The target was Surface composition regulator, from Shigella dysenteriae serotype 1.

Target sequence: MEHSLNSLNNFDFLARSFARMHAEGRPVDILAVTGNMDEEHRTWFCARYAWYCQQMMQTRELELEH

Starting nanobody, numbered sequentially along its chain: EVQLVESGGGLVQAGDSLRLSCTASGRTLSRGPTAWFRQAPGKEREFVSVIFLDPGFIDYADSVRGRFSISADSAKNTVYLQMNSLKPEDTAVYYCAVGDAFSVVNYADYRHFKHWGQGTQVTVSS

Predicted starting complex, target first:
């Protein structure tokens, strides 16, 4: 369990880091990043990246209302 | 109310191409992923392809990569699936589905998508 949680934390951290790059306007080729992942891991990781991209967009919208 | 309508299915021969369309109403396609799944008789729905308009990326099941391509026309609120080099094993009912970015934990898992079209039959004869 802890080994699996540490692995998920590493993927989660990477997904969040790439989403921040995207939110900053930097180019992110998320499929190139995941090129060595099997389909099951790739489809989870890319969805997590999109989740963070959406979260960061919503947070930015709330800040602009000030 | 979200509604999805697929079209473009048919009976073709191996090696042929088909283009499927999925038009959405009641929701813009940019709010989350749009995916194509397919279901052959006696099998579960299987991931085919997905498009996210924001952050802007596309993915495919390994079994269709290089033969199928997904695209979108945001002005028409429509997603397309171009299917080239069709094989008999591509025979299935093809469904489009839309999900919410916060709810689709894995876009290859059909159970994470809440809104579905009625499906369009694709039959590929040898």
């Amino acid at each position: 369990m802890e080994h699996s949680l540490n692995s998920l934390n590493n993927f989660d951290f990477l997904a969040r880091s790439f989403a921040r790059m995207h939110a900053e306007g930097r180019p992110v080729d998320i499929l190139a990043v995941t090129g060595n992942m099997d389909e099951e891991h790739r489809t989870w990781f890319c969805a997590r990246y999109a989740w963070y991209c959406q979260q960061m967009m919503q947070t930015r919208e709330l800040e602009l209302e000030h | 109310e979200v509604q999805l309508v697929e079209s473009g299915g048919g009976l073709v021969q191996a090696g042929d191409s088909l283009r499927l369309s999925c038009t959405a109403s009641g929701r813009t396609l940019s709010r989350g992923p749009t995916a194509w799944f397919r279901q052959a008789p006696g099998k579960e729905r299987e991931f085919v392809s997905v498009i996210f308009l924001d952050p802007g990326f596309i993915d495919y099941a390994d079994s269709v990569r290089g033969r199928f391509s997904i695209s979108a026309d945001s002005a028409k609120n429509t997603v397309y699936l171009q299917m080239n080099s069709l094989k008999p094993e591509d025979t299935a009912v093809y469904y489009c589905a839309v999900g919410d970015a916060f709810s689709v934990v894995n876009y290859a898992d059909y159970r994470h998508f809440k809104h579905w079209g009625q499906g369009t039959q694709v039959t590929v004869s040898s």

Every structure and every change in binding described here came from prediction, not from measurement.

Trial 1 combined F57→T in CDR2 with N106→R in CDR3. With both in place, the target was predicted to be engaged far worse than by the incumbent, the best design so far and at this point the starting one. The binder's F57 had rested against target I30, C46, Y49 and A50, a largely hydrophobic patch that threonine could only graze. Arginine gained a salt bridge to target E40 but gave up the asparagine's hydrogen bond to target T43. The lost aromatic cover was a plausible cause, though the two swaps could not be separated.

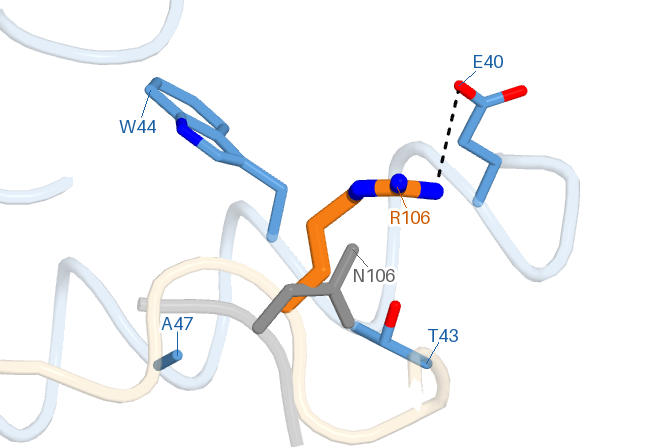
N106→R beside target E40, T43, W44 and A47, with the old side chain gray, the new one orange and the target's residues blue. Only one of the repeated predictions is pictured each time, with dashes for its possible hydrogen bonds; the text follows the consensus of the predictions, so the two can differ.

Trial 2 applied D54→Y in CDR2, and the predicted contact with the target strengthened. The aspartate had only brushed target H22 and M57, whereas tyrosine settled against both and against C53 as well. A broad ring probably suited these sulfur-bearing and aromatic neighbours better than a short, charged side chain that prefers water. This variant became the incumbent.

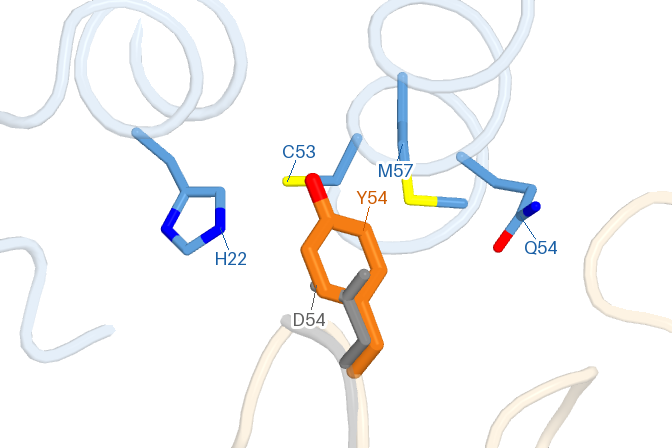
D54→Y with target H22, C53, Q54 and M57.

Trial 3 made A108→R in CDR3, and the binder was expected to bind far worse. Alanine had sat against target T43; with arginine, the complex could not be modelled reliably. A long, charged side chain may have been hard to accommodate near target R42, but there were no dependable new contacts to confirm that.

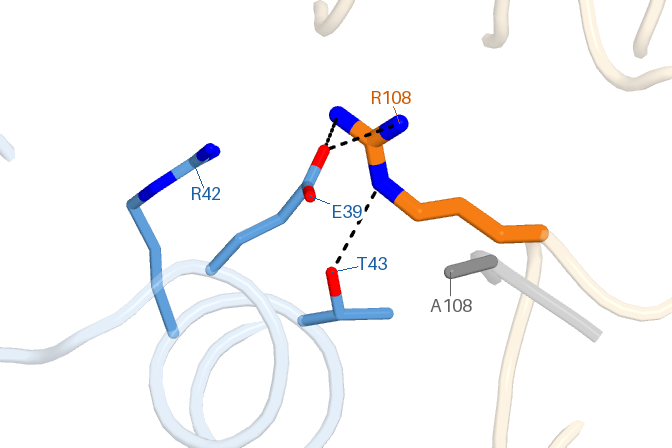
A108→R with target E39, R42 and T43.

In trial 4, F102→H in CDR3 yielded a binder predicted to grip the target less firmly than the incumbent did. Phenylalanine had spread across target W51, Q54, Q55 and Q58. Histidine made a hydrogen bond to W51 but lost that close fit, and new hydrogen bonds from the binder's Y54 did not make up the difference. The smaller, more polar ring seemed a poorer cover for this surface.

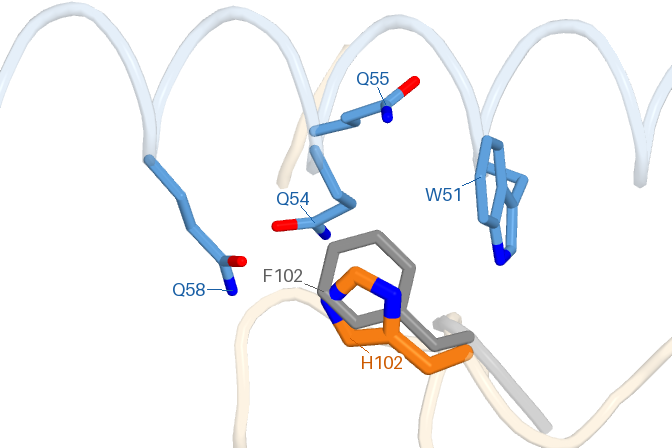
F102→H with target W51, Q54, Q55 and Q58.

Trial 5 introduced P55→W in CDR2, and the modelled hold on the target was much weaker. Proline had nestled among target H22, Y49, A50 and C53, and the tryptophan variant had no trustworthy placement. Proline is compact and restricts its own backbone, so the swap could have both crowded the site and loosened the loop.

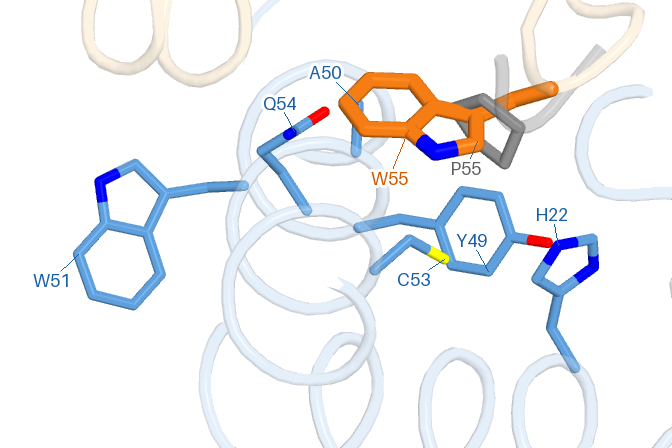
P55→W, with the variant laid onto the earlier design's pose, among target H22, Y49, A50, W51, C53 and Q54.

Trial 6 tried I58→L in CDR2. With it in place, the target was predicted to be engaged about as well as by the incumbent. Both side chains made only glancing contact with target L31, so exchanging one hydrophobic isomer for another at the margin probably altered little. The incumbent kept its isoleucine.

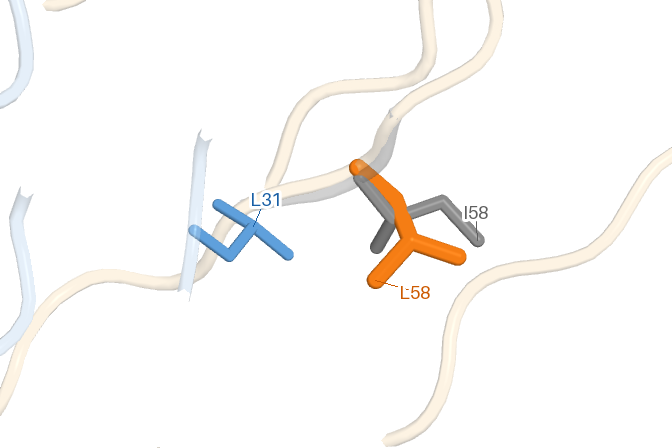
I58→L next to target L31.

When A108→P was applied in trial 7, the computed contact with the target weakened sharply. The alanine's fit against target T43 gave way to a complex with no reliable arrangement. Proline adds little bulk, but it removes a backbone hydrogen-bond donor and limits the angles a loop can take, which may have distorted CDR3.

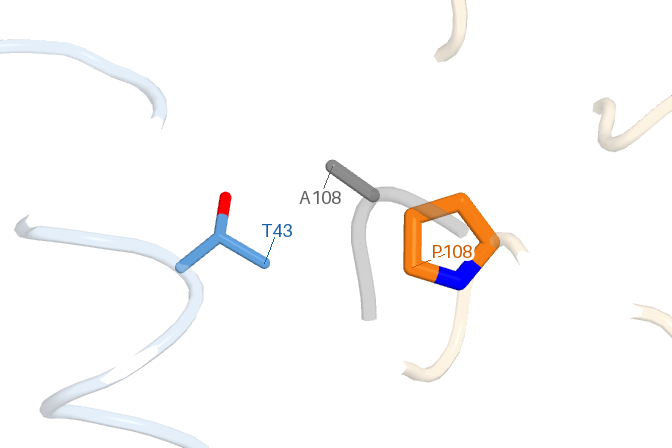
A108→P next to target T43.

Trial 8 made A101→V and N106→S, both in CDR3, and the binder was expected to bind better. Valine kept the alanine's contact with target Q54 and also reached target A50. Serine preserved the asparagine's hydrogen bond to target T43 and its contact with W44, while lying less closely against T43. Elsewhere, the binder's F57 picked up target L31, and its F102 lost a backbone hydrogen bond to target W51. Extra nonpolar contact with the T43 bond intact could explain the gain, but neither swap was tested alone. Both joined Y54 in the new incumbent.

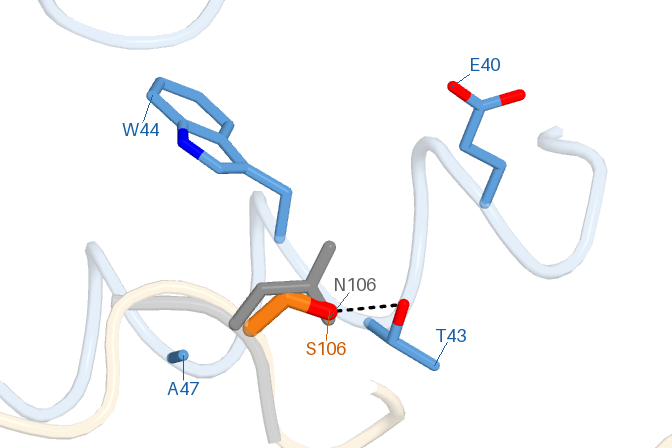
N106→S with target E40, T43, W44 and A47.

In trial 9, F102→Y gave a binder whose predicted grip was about as firm as the incumbent's. Tyrosine covered target W51, Q54, Q55 and Q58 as phenylalanine had, and added hydrogen bonds to Q58 and the backbone of Q55. Such bonds often just replace bonds to water, which may be why they brought no clear gain. Together with the histidine result, this suggested that ring coverage mattered most. Phenylalanine stayed.

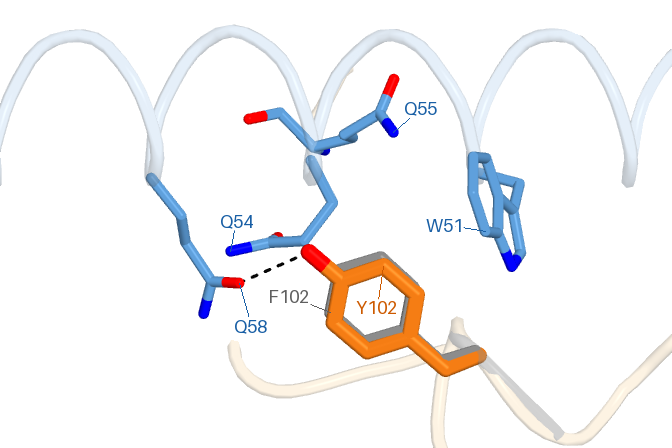
F102→Y with target W51, Q54, Q55 and Q58.

Trial 10 paired Y54→H with P55→T, and the target was predicted to be held far more weakly. In the incumbent, the tyrosine lay against target C53 and M57, and the proline against target H22, Y49, A50 and C53. The variant could not be placed with confidence. Both swaps put more polar side chains into one stretch of CDR2, and either could have been responsible.

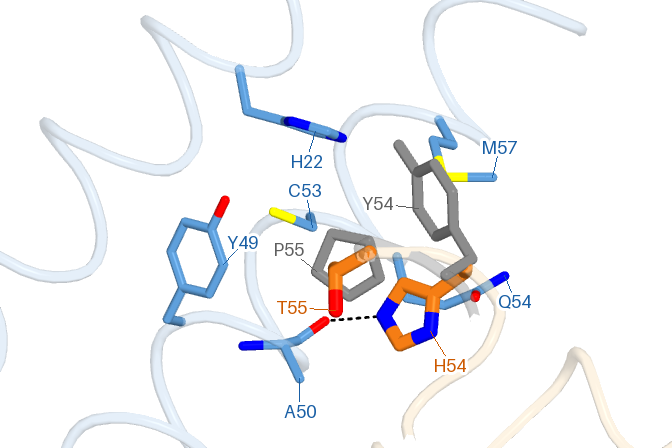
Y54→H and P55→T with target H22, Y49, A50, C53, Q54 and M57.

With P55→S alone in trial 11, the modelled engagement was far worse than the incumbent's. No dependable complex emerged to replace the proline's fit among target H22, Y49, A50 and C53. Since small serine fared as badly as large tryptophan, crowding could not be the whole explanation. The site more likely relied on proline's particular shape and rigidity, and its loss might also have been enough to account for trial 10.

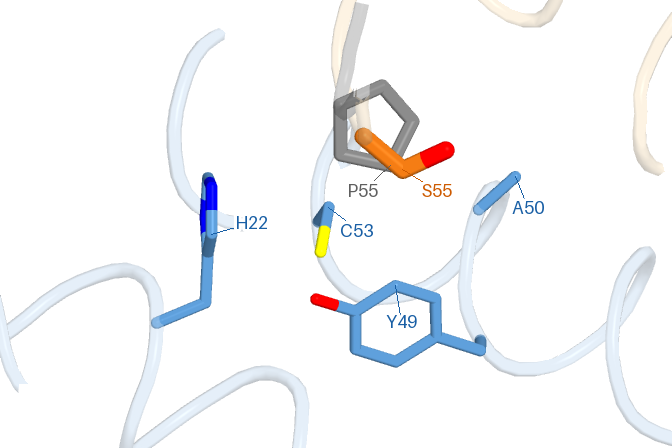
P55→S with target H22, Y49, A50 and C53.

Trial 12 applied I58→L and D59→N in CDR2, and the predicted contact weakened greatly. The aspartate had formed a salt bridge with target R42 and leaned on target L31; neither new residue kept a consistent contact. Backbone hydrogen bonds from binder Y60 to target R42 and from binder D62 to target E39 also disappeared. Because I58→L had been neutral in an earlier incumbent, D59→N was the likelier cause. Asparagine has nearly the shape of aspartate, which pointed to the missing negative charge.

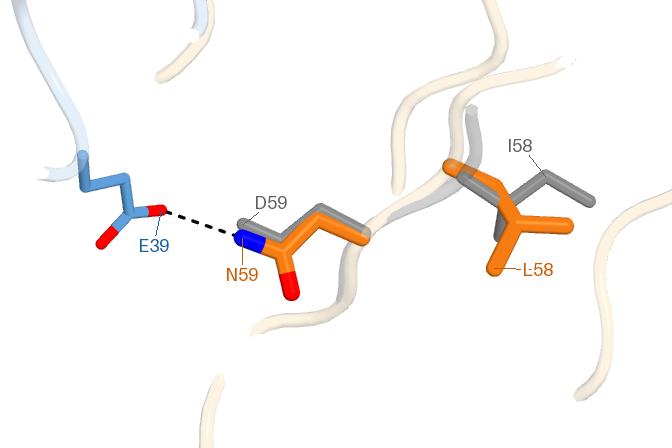
D59→N and I58→L, with the old binder laid onto the new pose, and target E39.

Trial 13 made A108→L, and the binder was expected to bind about equally well. Leucine retained the contact with target T43 and extended to target E39 and E40, although charged neighbours probably offered a hydrophobic side chain little reward. The position evidently had some room, so the arginine and proline results seemed to reflect charge, length or backbone constraint more than a strict need for smallness. Alanine was retained.

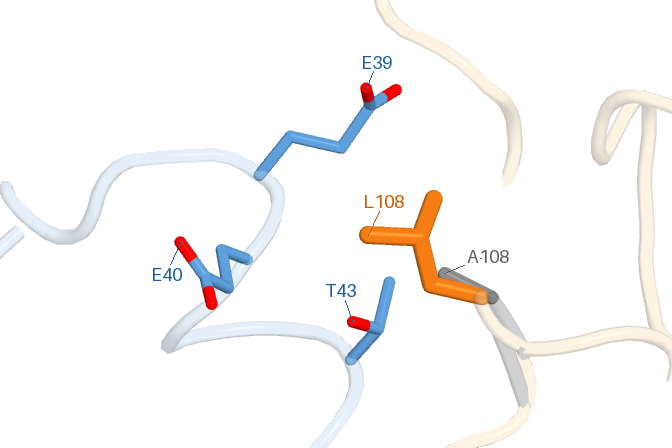
A108→L with target E39, E40 and T43.

In trial 14, V101→P with F102→G yielded a binder computed to grip less firmly than the incumbent. Valine had met target A50 and Q54, while proline only skimmed target W51 and Q54. Glycine, lacking a side chain, reduced the phenylalanine's broad contact to a light touch on W51. The binder's Y54 gained contact with target Q54, but this apparently did not offset the thinner CDR3 surface.

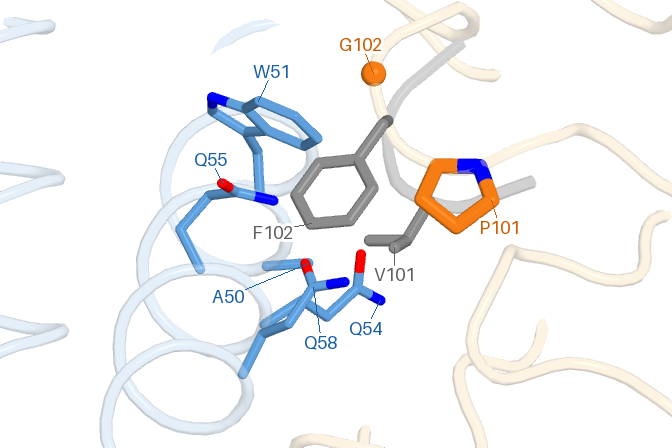
F102→G and V101→P with target A50, W51, Q54, Q55 and Q58.

Trial 15 combined F102→G with V105→P in CDR3, and the predicted hold on the target was weaker. Glycine again surrendered the ring's coverage, only grazing target W51 and Q54, although the binder's V101 now met W51. At position 105, proline skirted target T43, W44 and A47 just as valine had. The missing ring, shared with the previous trial, was the more probable cause, though it was never removed by a glycine swap alone.

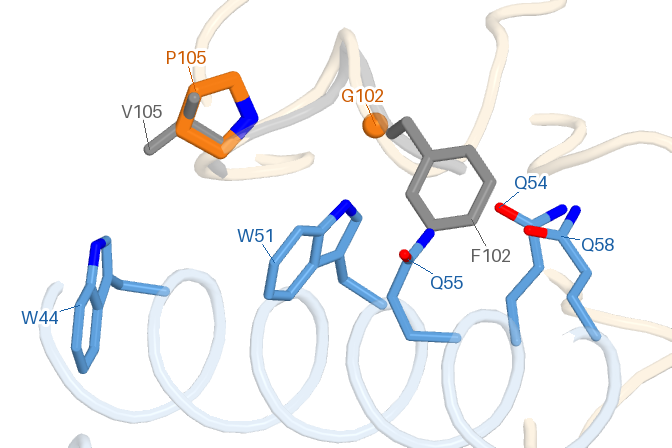
F102→G and V105→P with target W44, W51, Q54, Q55 and Q58.

With F57→H and Y107→P in place in trial 16, the target was predicted to be engaged far worse than by the incumbent. The phenylalanine had covered target I30, L31, C46, Y49 and A50, and the CDR3 tyrosine had covered target T43, C46 and A47. The variant gave no credible bound structure. Two rings that met the target around C46 had changed at once, so the loss could not be assigned to either.

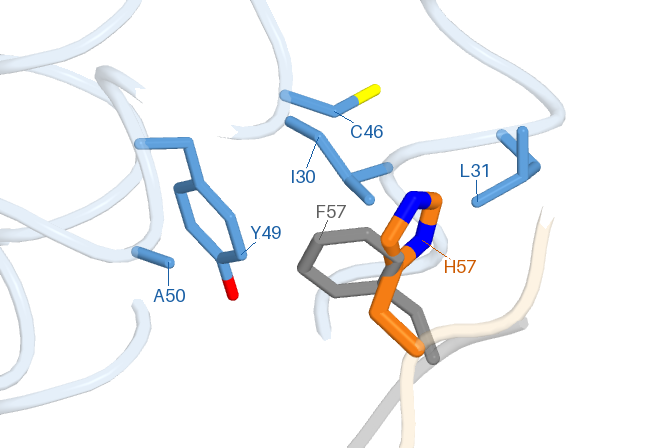
F57→H, with the variant laid onto the earlier design's pose, among target I30, L31, C46, Y49 and A50.

When Y107→W was applied in trial 17, the computed contact weakened markedly. Tryptophan met the same target residues as tyrosine: T43, C46 and A47. Elsewhere, binder F57 lost target L31, and binder D62 lost its backbone hydrogen bond to target E39. The larger ring may have nudged the binder out of position, but the contacts did not fully explain so large a drop.

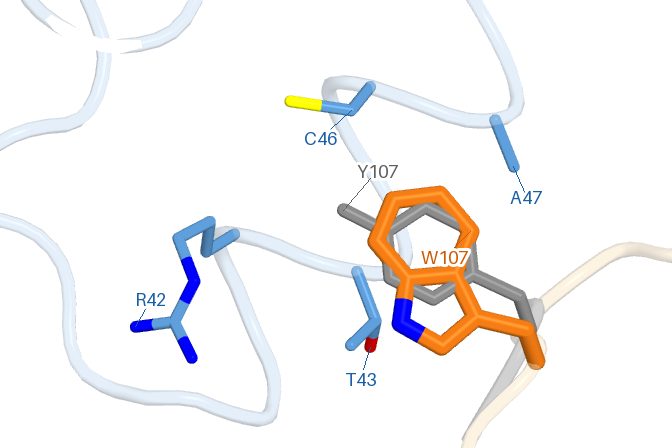
Y107→W with target R42, T43, C46 and A47.

Trial 18 made P55→Q and Y107→G, and the binder was expected to bind far worse. The swaps removed the proline seated among target H22, Y49, A50 and C53 and the ring lying over target T43, C46 and A47, leaving the placement uncertain. This agreed with the earlier changes at both positions, without showing how much each contributed.

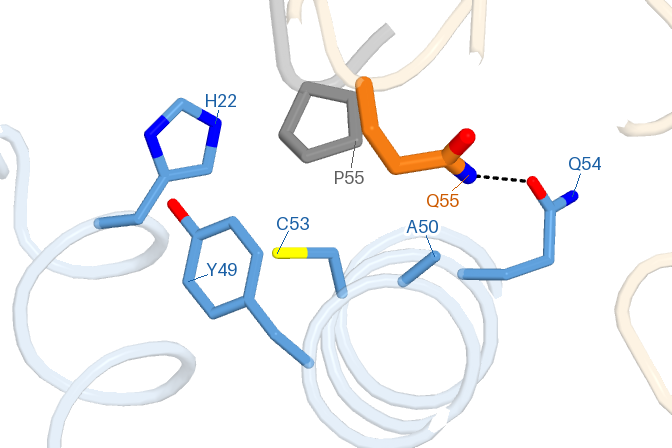
P55→Q with target H22, Y49, A50, C53 and Q54.

In trial 19, V105→Y produced a binder with about the same predicted grip as the incumbent. Like valine, tyrosine made only faint contact with target T43, W44 and A47. Its extra bulk presumably found no surface to settle against, and the swap was not carried forward.

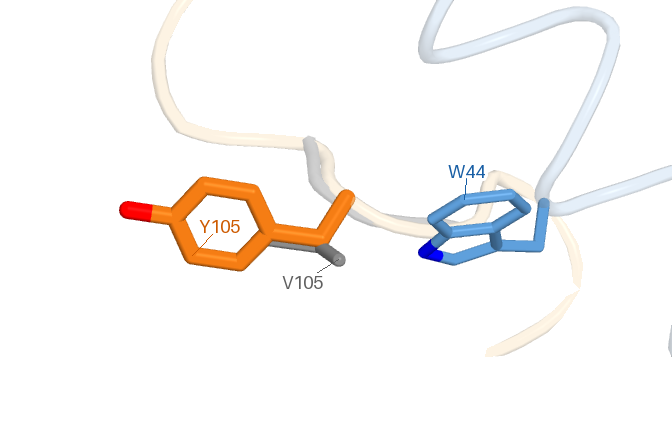
V105→Y next to target W44.

The best design overall was therefore the incumbent from trial 8, carrying D54→Y, A101→V and N106→S. It had a confidently modelled interface and was predicted to bind far better than the starting nanobody.

Final sequence: EVQLVESGGGLVQAGDSLRLSCTASGRTLSRGPTAWFRQAPGKEREFVSVIFLYPGFIDYADSVRGRFSISADSAKNTVYLQMNSLKPEDTAVYYCAVGDVFSVVSYADYRHFKHWGQGTQVTVSS

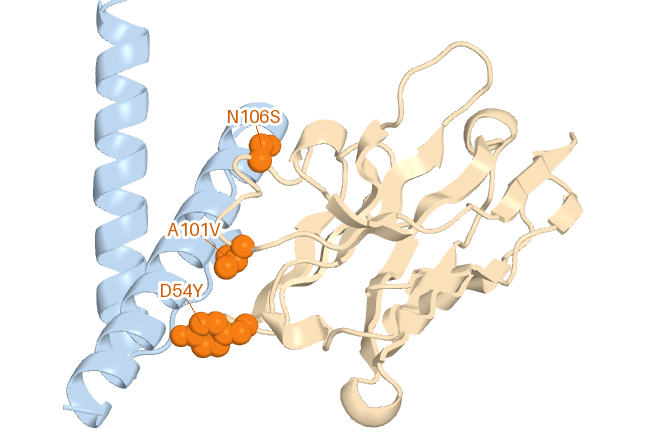
The whole final complex, with the target pale blue, the binder pale orange and the side chains that differ from the start as orange spheres.

The predictions favored a binder that covered the target's helical face with well-fitted rings and held a negative charge against target R42. In CDR2, that meant tyrosine at 54 against target C53 and M57, proline at 55 among target H22, Y49, A50 and C53, and aspartate at 59 for the salt bridge. Phenylalanine at 57 covered the hydrophobic patch around target I30, L31 and C46, though it was only ever changed alongside another residue.

In CDR3, they favored phenylalanine or tyrosine at 102 over target W51 and the nearby glutamines, and tyrosine at 107 over target T43, C46 and A47. Valine at 101, reaching target A50, and serine at 106, hydrogen-bonded to target T43, were favored as a pair. Position 108 accepted alanine or leucine, while the single swaps at peripheral positions 58 and 105 made little difference.

The changes to avoid, by these predictions, were replacing the binder's P55, neutralizing its D59, shrinking the ring at 102, enlarging the ring at 107, and putting arginine or proline at 108. Designs that put a more polar residue at 57 or removed the ring at 107 also fared poorly, and new hydrogen bonds or salt bridges did not rescue variants that had given up close aromatic contact.